Design review of a nanobody against a Nocardioides thioesterase

The target is a thioesterase from Nocardioides: MSRAPSVTDLRALPASYTTEVTADLVDANGHLNVRHHVALHDEAGWAFFADLGFTPERIEEGRHNFFDLEHHVRYLAEARLGERLSVRHRLVARTSKALHLVSYLVNDSTDAVASTLEVVTLMVDLDTRRPVDHTAEEAAVLDARLAADRALGWDAGLSGVLGLRPARP

The starting nanobody, numbered sequentially along its chain: QVQLVESGGGLVQAGGSLRLSCTASGRTDGLRRFAWFRQAPGKEREFLATVGKLTGLAYYMDSVKGRFTISRDKGKNTVYLQMDSLKPEDTAVYYCTARELSGGIRRYWGQGTQVTVSS

This is the structural model for those sequences.
């Protein structure tokens, strides 16, 4: 299991979402609740994918939808009431149907990585409930972002237990 | 089970405003995102806007951007649609929806509330 990237490295990625820890997000000790870590990662992912052209319109009305197969979450540092957070995303790999990525929740007030969510997700046709290929347009956008993320040159901090399998012959 | 109840529809003159509300009840802990759709007579149902339950992140279709505002009250499991500068073309039945996390996507629909904009 690789270490999480430094906050300095992560700030080379655009912030997909920013927020402040509010009272409704904390437990009795004033710390961001673990369930809200996961929910923040998930909801910030909608903004990230919207920027790539997987807009809520396409998901709400379209026939393609992401279907998450595996999550690996790490809780690395706390976030307290009033602290500033950002969520940043890095694509790791793609097959014709699947995408591997990491979501990083950064505590900008303490300069720490609060948590990471590593995801393997498939594109699924809503009518047939089967995996489908990314369209040529989708693949082009994903491949462009993959190349940009790879060019950053730092280790994504992968679990070592998630990954994409080759398509069966 | 999740139930969605819309309110706030009615008759309004062009240029006026309405605020729609939708409250979710039942097993709401798994809900992640709310959305508003509408259906005008003789037309297909149209997606308008969506908002994240936790984050408040919103997305709008161009047809309503700048005139409509989607928001939510996390403590009440309520989503709102503030509709300003209303036009006769906005006349429709408005539907609230809510979604769970992916990997078992379930969407719940309300019964709808009528909005009529007179010229």
């Amino acid at each position: 299991m690789s270490r999480a990237p430094s906050v300095t490295d992560l700030r080379a990625l655009p912030a997909s979402y920013t927020t402040e820890v509010t009272a409704d997000l904390v437990d009795a000790n004033g710390h961001l609740n673990v369930r809200h870590h996961v929910a923040l990662h998930d909801e910030a992912g909608w903004a990230f994918f919207a920027d790539l052209g997987f807009t809520p319109e396409r998901i709400e009305e379209g026939r393609h939808n992401f279907f998450d197969l595996e999550h690996h979450v790490r809780y690395l540092a706390e976030a307290r009431l009033g602290e500033r957070l950002s969520v940043r995303h890095r694509l790791v790999a793609r097959t014709s149907k699947a995408l591997h990525l990491v979501s990083y929740l950064v505590n900008d007030s303490t300069d720490a990585v609060a948590s990471t969510l590593e995801v393997v997700t498939l594109m699924v046709d809503l009518d047939t409930r089967r995996p489908v290929d990314h369209t040529a347009e989708e693949a082009a956008v994903l491949d462009a972002r993959l190349a940009a993320d790879r060019a950053l040159g730092w280790d994504a901090g992968l679990s070592g237990v998630l990954g994409l399998r080759p398509a069966r012959p | 089970q999740v139930q969605l109840v819309e309110s706030g529809g009615g008759l309004v003159q062009a240029g006026g405003s309405l605020r729609l509300s939708c409250t979710a009840s039942g097993r709401t802990d798994g809900l992640r995102r709310f959305a508003w759709f509408r259906q005008a007579p003789g037309k297909e149902r149209e997606f308008l806007a969506t908002v994240g339950k936790l984050t408040g992140l919103a997305y709008y279709m161009d047809s309503v951007k700048g005139r409509f505002t989607i928001s939510r009250d996390k403590g009440k499991n309520t989503v709102y649609l503030q509709m300003d500068s209303l036009k006769p073309e906005d006349t429709a039945v408005y539907y609230c929806t809510a979604r769970e996390l992916s990997g078992g996507i379930r969407r719940y629909w309300g019964q709808g509330t009528q909005v009529t904009v007179s010229s």

All structures and binding effects here come from computed models of the complex, not from measurement.

The first variant, R33F in CDR1, is predicted to enhance binding. The arginine rests against target W46, and the phenylalanine keeps that contact while also reaching target E43. An aromatic ring probably makes a better partner for the tryptophan than a flexible, charged chain. R33F enters the parent sequence, the best design so far.

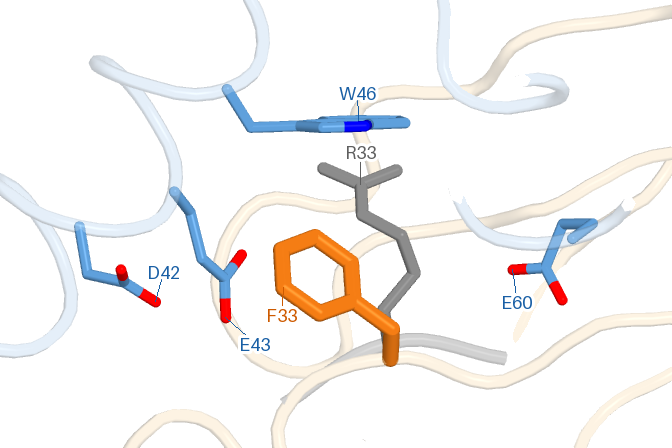
R33F beside target D42, E43, W46 and E60, with the old side chain in gray, the new one in orange and target residues in blue. These views use one predicted model apiece and draw its polar contacts as dashes; the text counts only contacts that most of the models share.

Relative to the parent sequence, G52A+R106W is predicted to strengthen the association. In CDR2, G52 only grazes the target, whereas alanine's methyl group meets target E43 and W46. In CDR3, R106 has no lasting contact, but tryptophan hydrogen-bonds to target E60. The backbone of binder G104 also gains a hydrogen bond to target N65. These gains apparently outweigh losing binder R107's salt bridge to E60 and bringing binder D62 near the like-charged target E57. Both mutations are kept, with their shares unresolved.

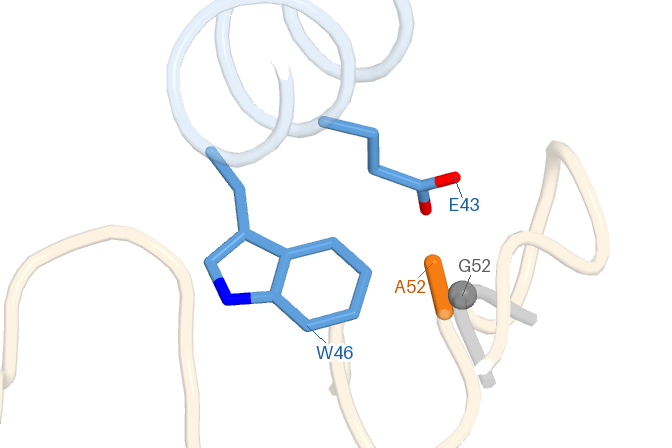
G52A with target E43 and W46.

After R32N+F33H in CDR1, the binder is expected to bind far more loosely. Position 32 trades contact with target A39 for a hydrogen bond to target D42, and H33 holds W46 but loses E43. The smaller, more polar ring may cover this patch less well, though either mutation could be responsible. Neither is kept.

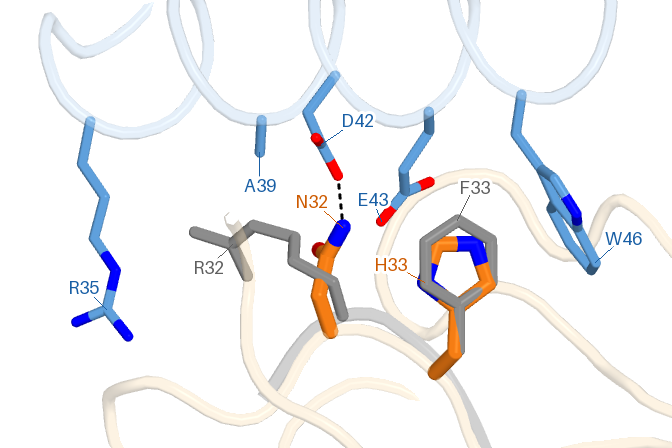
R32N+F33H with target A39, D42, E43 and W46.

For L101I+I105L in CDR3, the prediction is a large loss of binding. L101 lies against target H71, while isoleucine only skims target D42 and D68. Position 105 shifts from target R129 to L126. Both mutations preserve hydrophobicity and size, so the altered branching probably changes how the loop fits. The parent sequence stands.

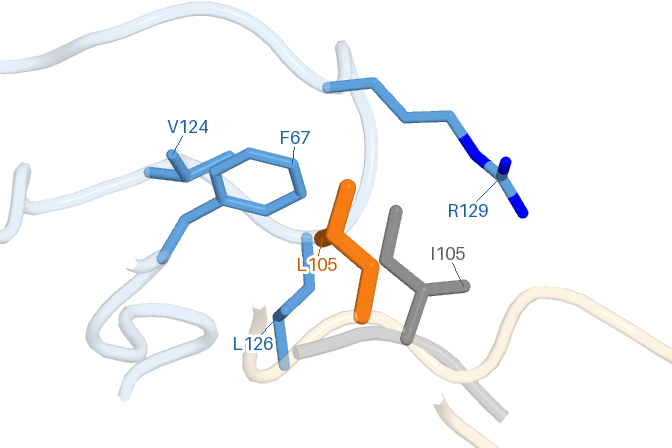
I105L with target F67, V124, L126 and R129.

Compared with the parent sequence, L54M+L57Y in CDR2 greatly weakens the modelled association. Methionine reproduces leucine's contacts with target L25, H36, A39 and L40, and its backbone hydrogen bond to E43. Tyrosine stays on target W46 but exchanges Y17 for A47, while binder T50 loses target P56 and binder A52 loses W46. The larger ring may displace its neighbours, but it is not tested alone. Both leucines stay.

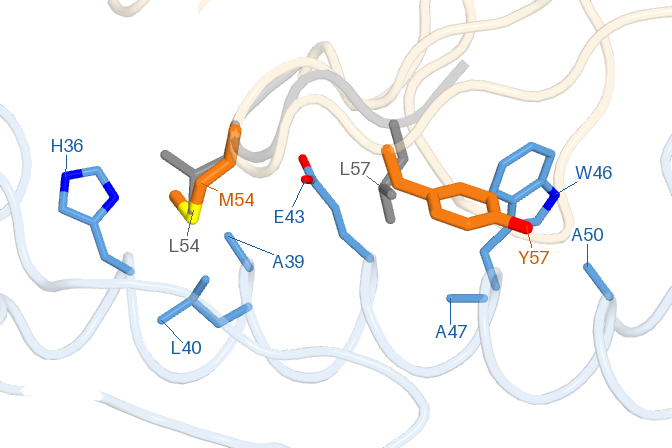
L54M+L57Y with target H36, A39, L40, E43, W46 and A47.

With G104L in CDR3, the binder is predicted to bind more loosely. Leucine reaches target F67, V124 and R129, but glycine's backbone hydrogen bond to N65 disappears, as do the contacts of binder I105 with R129 and binder A52 with W46. A bulky side chain here seems to disturb more than it adds, and glycine is retained.

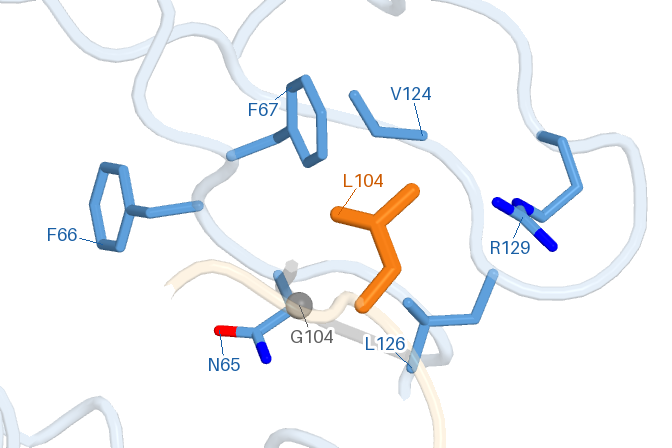
G104L with target N65, F67, V124 and R129.

The predicted call on A52F in CDR2 is sharply reduced binding. Alanine fits against target E43 and W46, but with phenylalanine the binder cannot be placed reliably, so there are no new contacts to interpret. The space probably admits a methyl group but not a ring. Alanine stays.

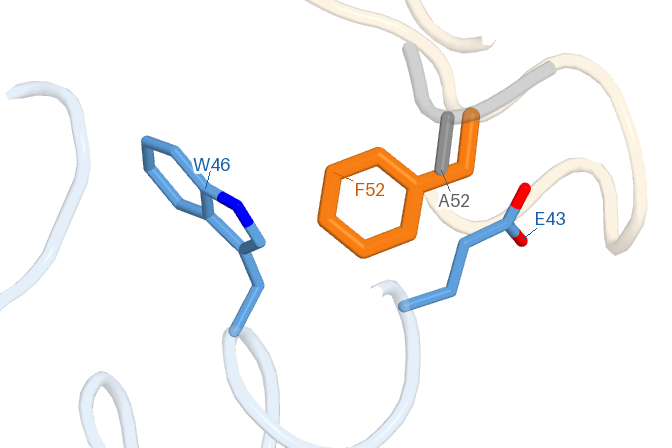
A52F with target E43 and W46.

Against the parent sequence, S102R+G103S in CDR3 gives a stronger predicted association. S102 scarcely reaches target D68. Arginine forms salt bridges with both D42 and D68, lies along target G45, W46 and F49, and hydrogen-bonds through backbone to D42 and N65. Its long chain and positive tip suit an aromatic patch flanked by acids. Position 103, previously without a stable contact, now touches target F66 and F67. Arginine looks like the larger contributor, though no variant isolates it. Both mutations are carried forward.

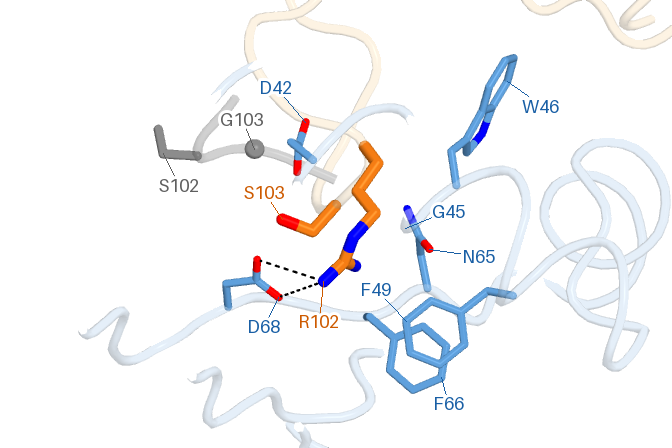
S102R+G103S with target D42, W46, F49, N65, F66 and D68, the old binder overlaid on the new pose.

After R32I+L57I, the binder is expected to bind much more weakly. In CDR1, isoleucine keeps the contacts R32 now makes with target A39, D42 and E43, but cannot form its salt bridge to D42. In CDR2, I57 gives up leucine's hold on target Y17 and W46. Binder R102 also loses its D42 salt bridge. Leaving that acid without either partner may add to the cost of poorer packing, and the pair is dropped.

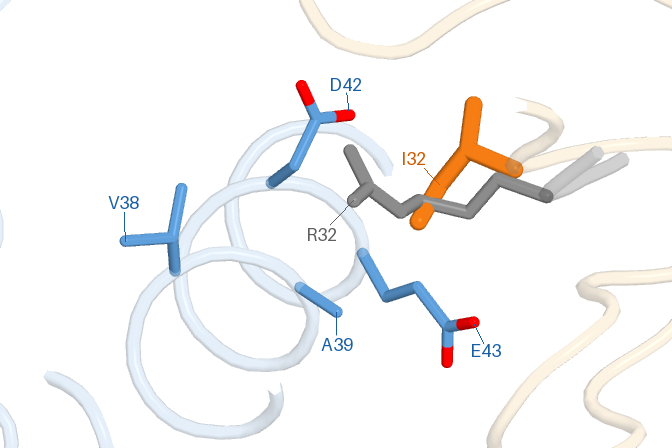
R32I with target A39, D42 and E43.

K53W in CDR2 has essentially no predicted effect on binding. Lysine and tryptophan both merely brush target E43, so the extra aromatic surface appears to go unused. The parent sequence keeps lysine.

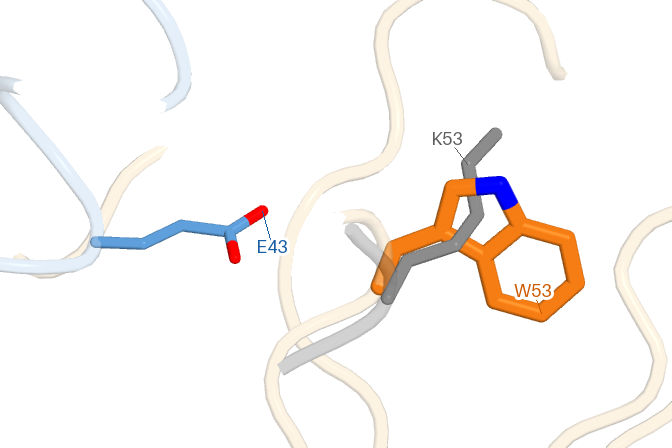
K53W with target E43.

Relative to the parent sequence, S103D+G104F in CDR3 is predicted to weaken the association severely. Aspartate loses serine's contacts with target F66 and F67 and puts a negative charge near target D68. Phenylalanine reaches target F67, V124, L126 and R129 and keeps the N65 hydrogen bond, but glycine's backbone pairing with F66 is gone. Charge repulsion, loop distortion or both could be at work. Neither mutation is adopted.

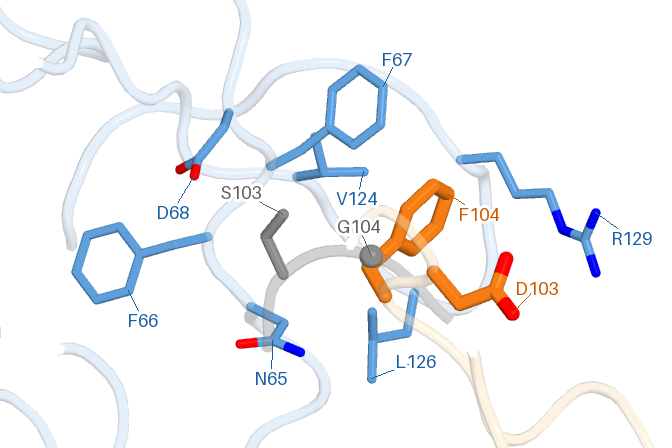
S103D+G104F with target N65, F66, F67, D68, V124, L126 and R129.

With R102L+G104W in CDR3, predicted binding is looser. Leucine moves to target V38, D42 and H71, giving up both of arginine's salt bridges. Tryptophan takes over the W46 and F49 patch and hydrogen-bonds to target D68, but loses the backbone pairing with F66. Binder R32 also loses its D42 salt bridge. The added hydrophobic contact does not seem to replace these polar links, and the parent sequence is unchanged.

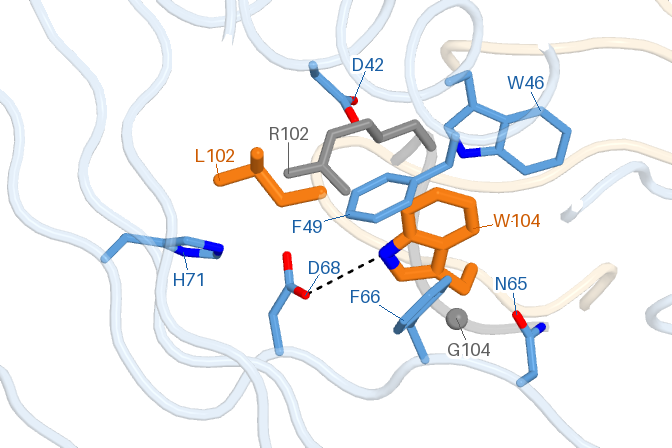
R102L+G104W with target D42, W46, F49, F66, D68 and H71, the old binder overlaid on the new pose.

The prediction for R99K in CDR3 is little change in binding. In this parent sequence arginine only grazes target W46 and N65, and lysine grazes N65 alone. The mutation conserves charge at a lightly engaged position and is not kept.

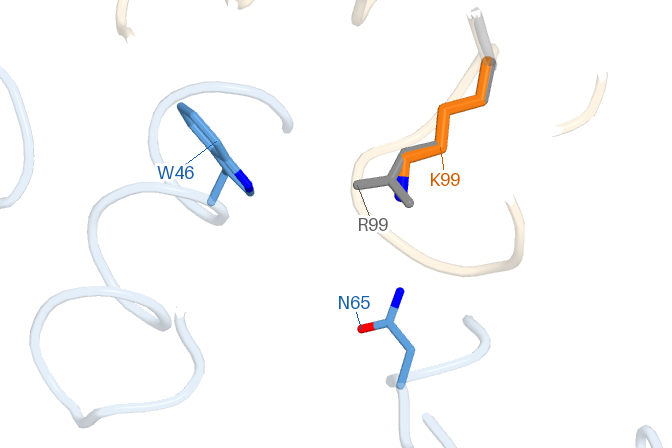
R99K with target W46 and N65.

Compared with the parent sequence, L101N in CDR3 leaves the modelled association about the same. Both side chains make only marginal contact with target D42, and binder S103 slips off target F66 without evident cost. Hydrophobicity seems unnecessary at 101 in this background, but with nothing gained, leucine remains.

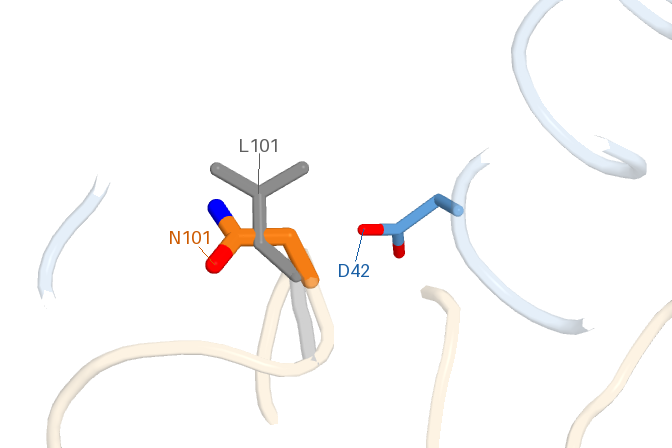
L101N with target D42.

After R32H+L101S, the binder is predicted to bind more tightly. In CDR1, histidine gives up arginine's packing and D42 salt bridge for a hydrogen bond to target E43. In CDR3, serine turns a marginal contact with D42 into a hydrogen bond. Binder F33 now reaches D42 as well, and binder S103 moves from target F66 and F67 to D68. The salt bridge from position 32 thus appears dispensable when short polar side chains engage both acids. The two mutations join the parent sequence together.

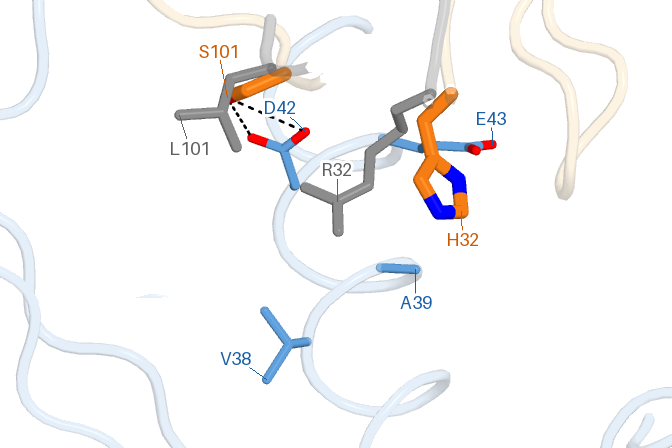
R32H+L101S with target A39, D42 and E43.

For F33G in CDR1, the predicted call is a steep drop in binding. Phenylalanine covers target D42, E43 and W46, and glycine holds none of them. Binder H32 also switches its hydrogen bond from E43 to D42, and binder Y59 loses W46. The ring probably both fills this space and positions its neighbours. F33 stays.

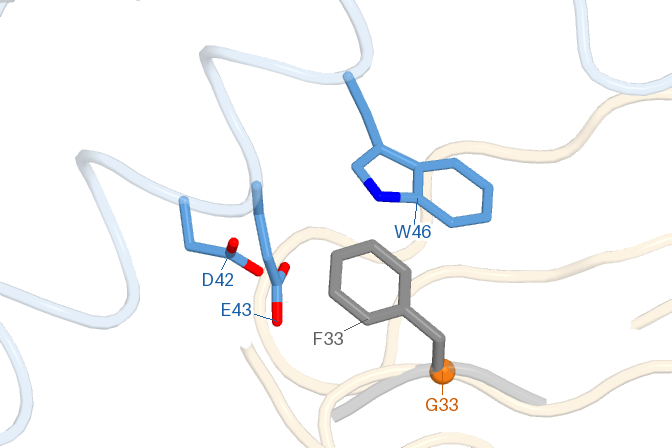
F33G with target D42, E43 and W46.

Relative to the parent sequence, Y59D+S103G does not appreciably alter the predicted association. In CDR2, aspartate keeps tyrosine's contacts with target W46 and P56 but loses A50. In CDR3, glycine gives up serine's hydrogen bond to the backbone of target D68. Binder S101 loses its D42 hydrogen bond, while binder L57 regains W46. The contacts do not explain why these losses cost so little. The pair is not kept.

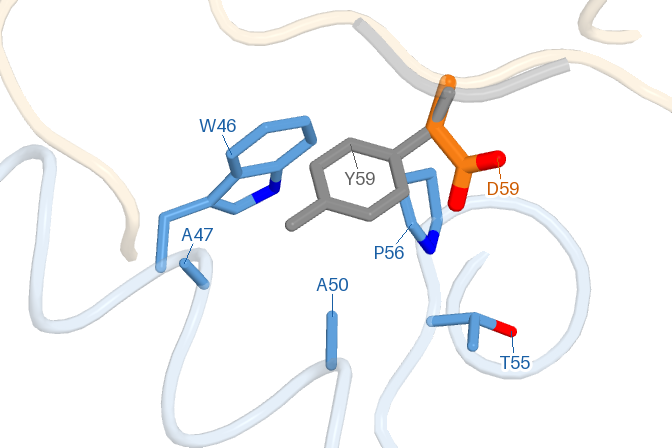
Y59D with target W46, A50 and P56.

The best design carries R32H+R33F+G52A+L101S+S102R+G103S+R106W. It has a confidently modelled interface and far better predicted binding than the start.

Its sequence is: QVQLVESGGGLVQAGGSLRLSCTASGRTDGLHFFAWFRQAPGKEREFLATVAKLTGLAYYMDSVKGRFTISRDKGKNTVYLQMDSLKPEDTAVYYCTARESRSGIWRYWGQGTQVTVSS

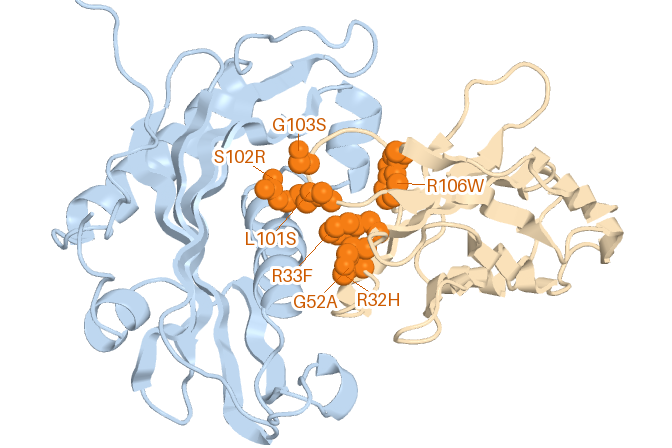
The final complex, with the target in pale blue, the binder in pale orange and side chains that differ from the start as orange spheres.

The predictions favor a binder that covers target W46 and supplies polar partners to the acids D42, E43 and D68. On the binder, that means phenylalanine at 33, a small alanine at 52 and arginine at 102 bridging D42 and D68. Histidine at 32 and serine at 101 are favored as a pair, while tryptophan at 106 reaches target W46 and E60. Glycine at 104 lets the backbone bond to target N65 and F66. The leucines at 54 and 57, which meet the target's L25/A39/L40 patch and Y17 respectively, are best retained along with I105, although their replacements appear only in double mutants. Positions 53 and 99, and possibly 59, look more tolerant. The models argue against bulk at 52 or 104, against removing the ring at 33 and, less certainly, against an acid at 103 or losing the positive charge at 102.